The target is an X8 domain from a flowering plant of the Pentapetalae, possibly one domain of a larger protein. Its binding site combines helical residues with acid-rich loops.

Target sequence: MLKDNNEVKTWCIAKPSSNETALSNNLQYACDNEMVDCGILEEGNACFCPNTLINHASIAMNLYYQANGHNYWDCDFMKSGLITISDPSYGDCKY

The starting binder is a nanobody of 113 residues: DVQLQASGGGSVQAGGSLRLSCVASQNISGFYSKGWYRQVPGSQRERVALILLSLLIYAGSVEGRFTISRDNAKNSIYLQMNNLKPEDSAVYYCRAKNRKTYWGQGTQVTVSS

Predicted starting complex, target first:
């Protein structure tokens, strides 16, 4: 992985093929972490919309990945995560 | 700091029901994670039931028997425990999380066969 190409930021996103059980587990796992604040996913906050499980899980997985140092294994999520170098942010939601 | 007060534990025969309450010292309606954990001596605390954002999540061993709910006006969360089994005997703790994690003191649940 491009761990030390210092100018390249990476993000973790959910694979489009992830099923609801995986996404629910990922959301729970990431948001339960003591270093992660999933408050941005609450209604009325920037990353709430779209109100879908995949959107919320994807953002939570990234919060976890960013908080834990961008290691390859921090985005694995039982093979449901993808590392991207394209900023997945949208509207007012900053990944 | 937020303080959480758990109550409603007690002794009950197998097949019985209990309802646990957890009252917060201040408004927790905006805390994105709140729920119940339990612990038997010598083991780690295990998640029992959780309200995570809008999801209701249950441990497999309690699914169908336990129901978590909340009353934002009373700063409270509840755990309705039906069809109790001896294996459910534990100290039950409530937990709420936003940026920080807050734990209540426990309430003992004892289920006799």
């Amino acid at each position: 992985m491009l761990k030390d190409n210092n100018e390249v930021k990476t993000w973790c996103i959910a694979k489009p093929s992830s099923n609801e059980t995986a996404l629910s587990n990922n959301l729970q796992y990431a948001c339960d972490n003591e270093m992660v604040d999933c408050g941005i996913l609450e209604e009325g906050n920037a990353c709430f919309c779209p109100n879908t499980l995949i959107n919320h899980a994807s953002i939570a997985m990234n919060l976890y990945y960013q908080a834990n140092g961008h290691n390859y294994w921090d985005c694995d999520f039982m093979k449901s995560g993808l590392i991207t170098i394209s900023d997945p942010s949208y509207g007012d939601c900053k990944y | 700091d937020v303080q959480l007060q758990a109550s409603g534990g007690g002794s009950v025969q197998a097949g019985g029901s209990l309802r646990l309450s957890c009252v917060a010292s201040q408004n927790i309606s905006g805390f994105y994670s709140k729920g119940w954990y339990r612990q038997v001596p010598g083991s780690q605390r295990e998640r029992v039931a959780l309200i995570l954002l809008s999801l209701l999540i249950y441990a497999g061993s309690v699914e169908g028997r336990f129901t978590i709910s909340r009353d934002n006006a009373k700063n409270s969360i509840y755990l309705q425990m039906n069809n109790l089994k001896p294996e459910d005997s534990a100290v039950y703790y409530c937990r709420a999380k936003n940026r920080k994690t807050y734990w209540g003191q426990g309430t003992q649940v004892t289920v006799s066969s």

Positions are counted sequentially along each chain, without an antibody numbering scheme. All structures and binding effects here are computed, and none is measured.

On the target, helices supply S24, L27, Q28, C31, D32, G39 and L41, and loops supply N33, E34, V36, D37, C38 and E42. Each round changes the parent, meaning the best design so far, and compares the variant with it.

Due to L53I, in the binder's CDR2, the predicted interaction is essentially undisturbed. Leucine lies against target L27, L41 and E42, while isoleucine keeps only L41. A hydrophobic side chain of the same size apparently serves despite the different branching. The parent stays.

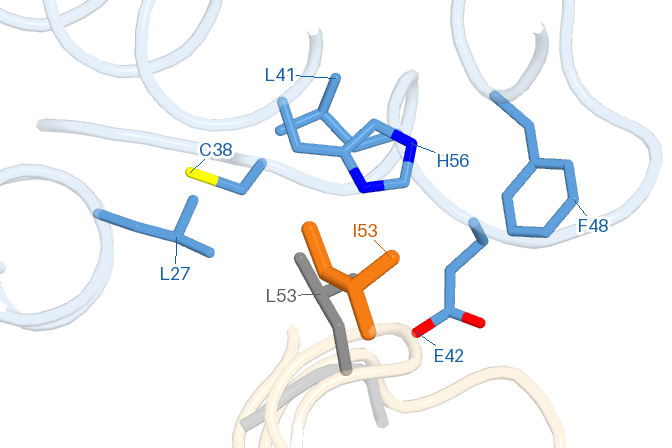
L53I near target L27, L41 and E42, with the old side chain gray, the new one orange and target residues blue. Throughout, dashed lines are the polar contacts of just the one model drawn; the text follows the consensus of the predictions, so the two can differ.

Under Y32H, in CDR1, predicted affinity moves sharply downward. The tyrosine rests on target C31, D37, C38, G39 and E42, hydrogen-bonds to the backbone of V36 and C38, and bonds to E42 through its own backbone. Histidine bonds to the backbone of C31 and C38 but packs only against D37 and C38. The smaller ring probably covers too little of this surface, and it is not kept.

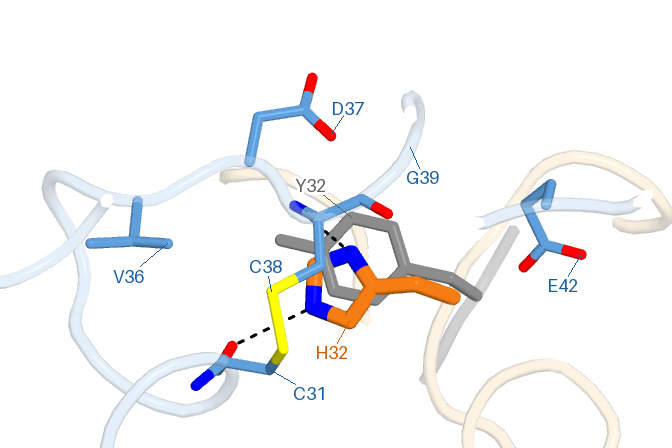
Y32H beside target C31, V36, D37, C38, G39 and E42.

The variant with L52F, R95Y and T101I is predicted to bind the target far worse, and has no reliable pose. In the parent, CDR2's L52 sits against target L27 and Q28. In CDR3, R95 forms salt bridges with target D32 and E34, and T101 hydrogen-bonds to E34. Losing these polar partners for the acids could be costly, as could extra bulk at 52, but the effects cannot be separated.

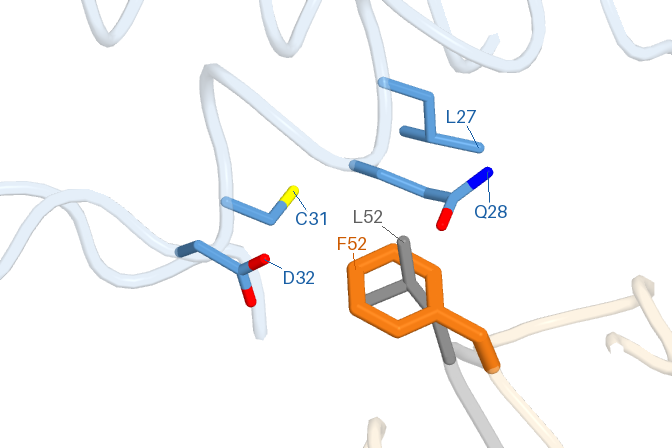
L52F with target L27, Q28, C31 and D32.

G30H seems to leave predicted affinity intact. This CDR1 position only grazes target E42, whether it holds glycine or histidine, so the added ring finds little to do. The parent is retained.

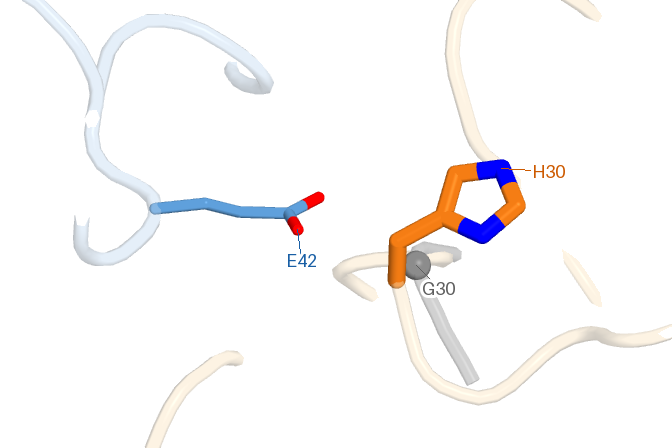
G30H and target E42.

The variant carrying F31N, Y32F and T101R is classed as strongly affinity-lowering in the prediction, and cannot be placed confidently. Binder F31 only brushes target E42 in the parent. Phenylalanine at 32 lacks the hydroxyl that can bond to the target backbone, and arginine at 101 replaces a short partner of E34 with a long one. Any of the three may contribute.

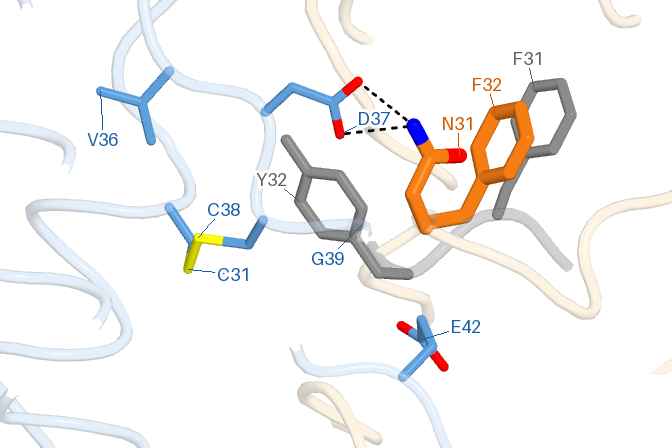
Y32F and F31N near target C31, V36, D37, C38, G39 and E42.

When you put Y32L, L52V and L53I into the binder, predicted affinity falls steeply, and no dependable pose emerges. L53I was tolerated alone, so suspicion falls on the other changes or on the combination. Leucine at 32 offers neither ring nor hydroxyl, and valine at 52 has less reach toward target L27 and Q28.

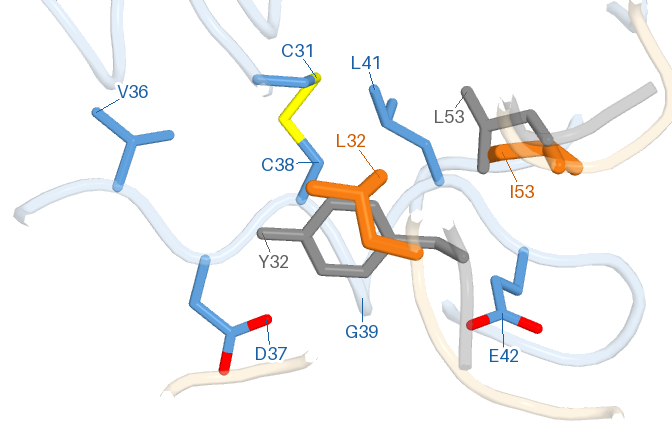
Y32L and L53I, laid onto the parent's pose, near target C31, D37, C38, L41 and E42.

Due to L50R, L55P and R99K, the modelled interaction is badly undermined, leaving the pose uncertain. In the parent's CDR2, L50 has no stable contact, and L55 only skims the target's S24, L27 and L53. In CDR3, R99 leans on target D37. These light contacts hardly explain the loss, though a proline or a new charge might distort CDR2.

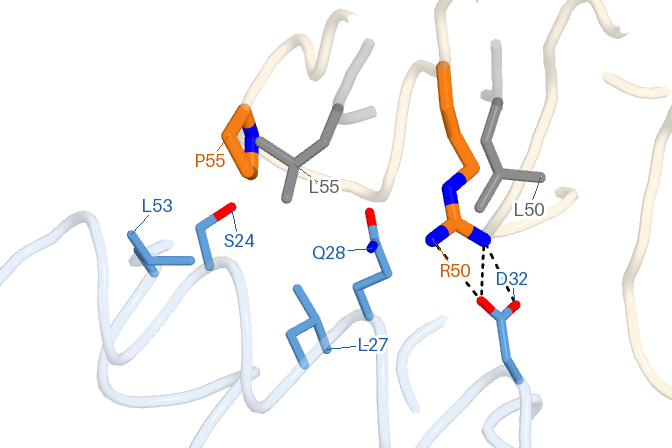
L55P and L50R with target S24, L27, Q28, D32 and L53.

Under G30L, Y32D and I57R, predicted affinity drops a long way, with no trustworthy pose. Aspartate at 32 would put a negative charge near target D37 and E42, where the tyrosine ring lay. Arginine also replaces CDR2's I57, which rests on target Q28, and leucine fills the marginal position 30. Repulsion is a plausible cause, but it is not tested alone.

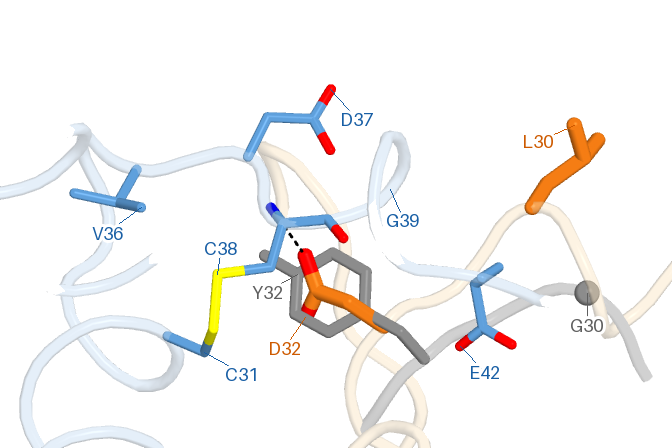
Y32D and G30L beside target C31, V36, D37, C38, G39 and E42.

As for the L53E variant, it is expected to bind much worse, and its pose is unresolved. This change stands alone, so the lesson is clearer. Glutamate likely suits neither the hydrophobic target L27 and L41 nor the like-charged E42, all of which leucine touches. The starting design is still the parent.

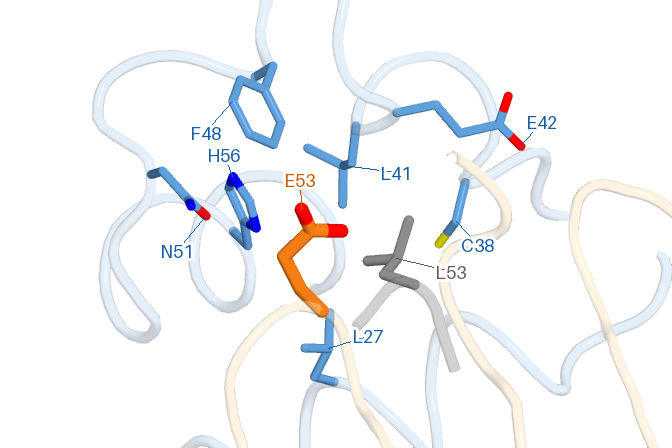
L53E among target L27, C38, L41 and E42.

G30S seems to enhance predicted affinity. Glycine has only a glancing contact with target E42, and serine makes no lasting one, so the contacts do not explain the gain. An indirect effect on CDR1 is possible, although histidine here brought no such benefit. The G30S variant becomes the parent.

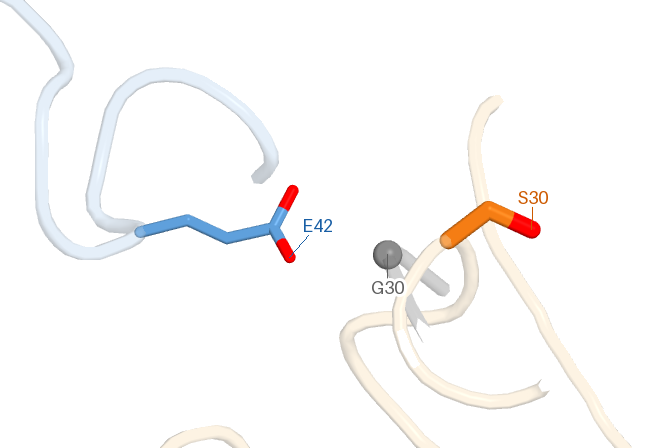
G30S and target E42.

The variant with K34V, I57Y and R99K is classed as affinity-enhancing in the prediction. Tyrosine at 57 keeps isoleucine's packing on target Q28 and adds a hydrogen bond to S24, while binder L52 gains contact with target C31. Lysine at 99 leans on D37 as arginine did, and position 34, in CDR1, has no consistent contact before or after. The tyrosine offers the most visible explanation, but the gain belongs to the set, and all three changes are carried forward.

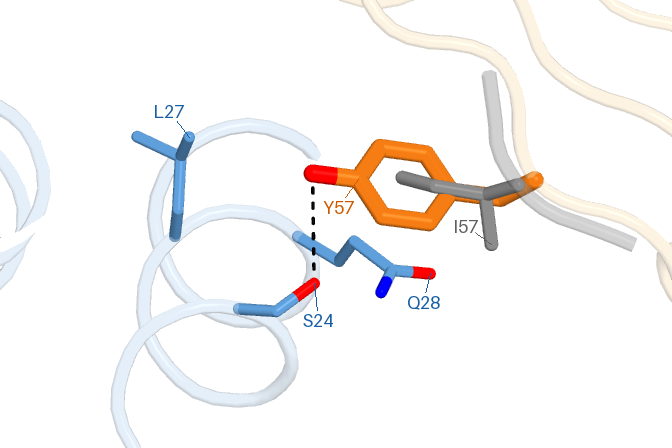
I57Y with target S24, L27 and Q28.

When you put S30R into the new parent, predicted affinity holds. Serine now just brushes target E42, and arginine makes no persistent contact. Adding a positive charge near an acidic site evidently need not produce a salt bridge. Serine stays.

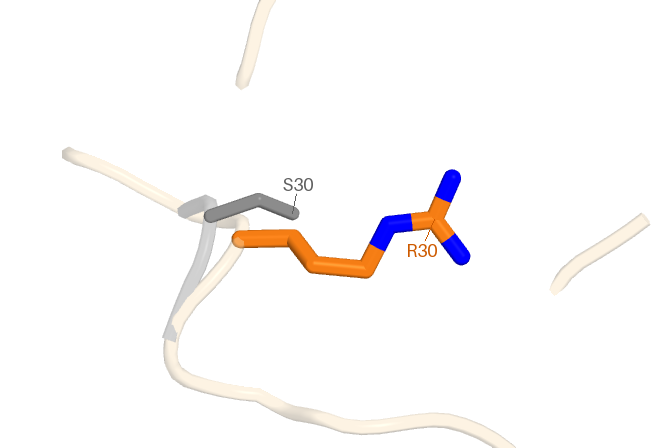
S30R, with no target residue close enough to be drawn.

Due to S29D, Y32Q and N98W, the computed interaction is severely weakened, and the binder has no well-defined placement. In the parent, S29 of CDR1 and N98 of CDR3 make only faint contact with target E42 and D37, respectively. Glutamine at 32 can hydrogen-bond but lacks tyrosine's flat face. That loss is a likely factor, though the added acid and bulky tryptophan may also matter.

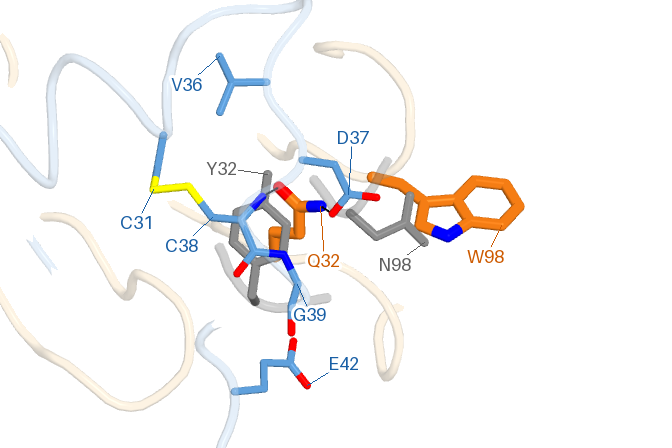
Y32Q and N98W near target C31, V36, D37, C38, G39 and E42.

Under K99S, predicted affinity does not appreciably move. Serine touches target D37 just as lysine does, suggesting that this contact needs neither length nor positive charge. The parent keeps its lysine.

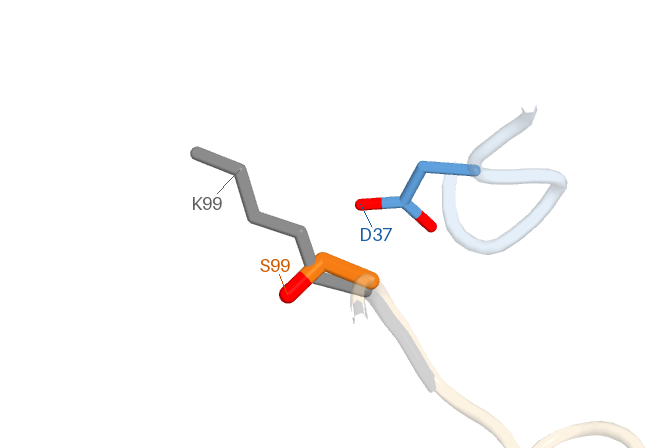
K99S beside target D37.

The L53Y variant is modelled as binding far worse. Tyrosine keeps target L41 and E42 and bonds to the backbone of C38, but gives up L27. Elsewhere, the binder's framework R47 gains a salt bridge with target D32, while Y57 loses its bond to S24. The large ring may shift the binder's seating, and the new polar contacts do not compensate. Leucine stays.

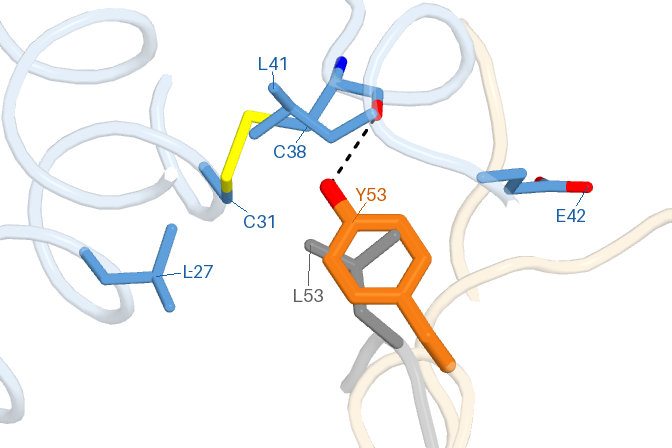
L53Y among target L27, C31, C38, L41 and E42.

Y57Q seems to diminish predicted affinity. Glutamine still lies against target Q28, and binder L50 now touches Q28 too, but the hydrogen bond to S24 is gone. Like the earlier isoleucine, glutamine fails to make that bond, which suggests that tyrosine's reach and hydroxyl are useful here. Tyrosine is retained.

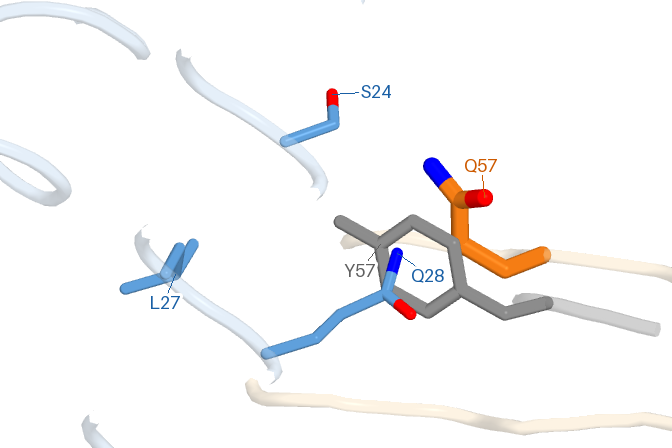
Y57Q with target S24, L27 and Q28.

The variant combining S30R, K100G and T101V is classed as affinity-preserving in the prediction. Arginine at 30 again finds no regular partner, nor does either residue at 100 in CDR3. Valine, similar in shape to threonine, keeps the packing on target E34 without the hydrogen bond. That bond appears dispensable, at least in this combination. The parent is unchanged.

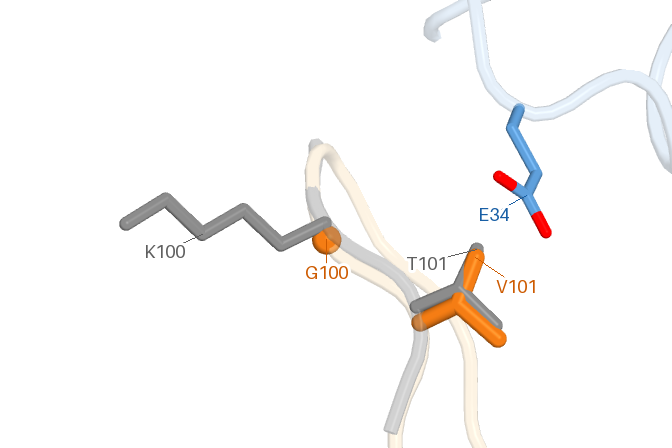
T101V and K100G near target E34.

When you put L53A into the binder, predicted affinity falls heavily. Alanine keeps target L41 but loses L27 and E42. Binder R47 and L50 gain contact with target Q28, R47 forms a salt bridge with D32, and Y57 again loses S24. Isoleucine also touched only L41 and was tolerated in the starting design, so the missing hydrophobic volume and a resulting shift are likelier causes than those lost contacts alone. Alanine is not adopted.

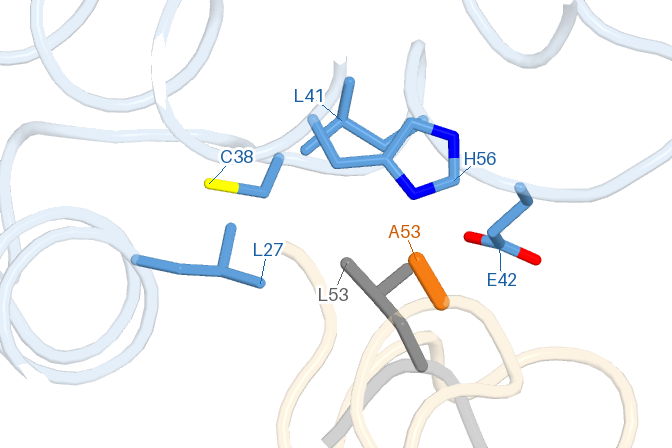
L53A near target L27, C38, L41 and E42.

The best design overall carries G30S, K34V, I57Y and R99K. It is predicted to bind far better than the starting design, with moderate confidence in the modelled interface.

Final sequence: DVQLQASGGGSVQAGGSLRLSCVASQNISSFYSVGWYRQVPGSQRERVALILLSLLYYAGSVEGRFTISRDNAKNSIYLQMNNLKPEDSAVYYCRAKNKKTYWGQGTQVTVSS

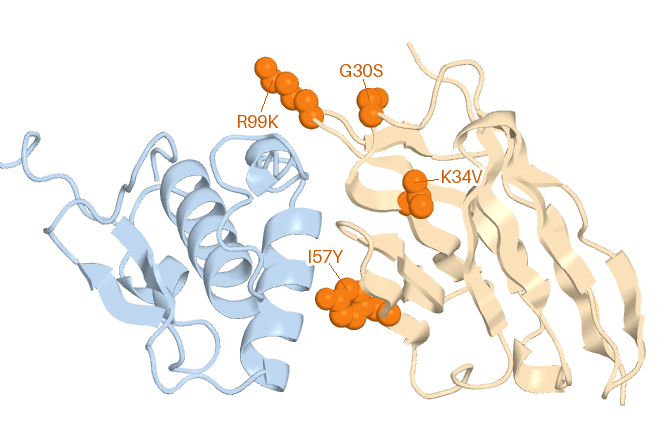
The final complex, with the target pale blue, the binder pale orange and the side chains that differ from the start as orange spheres.

Against this target, the predictions favor tyrosine at binder position 32, lying across target D37, C38, G39 and E42 and bonding to the backbone of V36 and C38. Every variant replacing it fares much worse, though only histidine is tested alone. Position 53 favors a medium-sized aliphatic side chain, leucine or isoleucine, against target L41. Tyrosine is favored at 57, where it spans target Q28 and S24.

The modelled interface also uses binder L52 against target L27, Q28 and C31, R95 against the acids D32 and E34, and K97 at the backbone of V36. Framework Y37 and R47 hydrogen-bond to target D32 and Q28, respectively. None of these is changed alone, so keeping them is a cautious reading of the structure. The edge is more forgiving: binder position 30 takes serine or arginine, 99 takes lysine or serine, and 101 appears to accept threonine or valine.

The predictions argue against replacing the binder's Y32, against an acidic, tiny or bulky aromatic residue at 53, and against accepting new polar contacts at the expense of hydrophobic fit.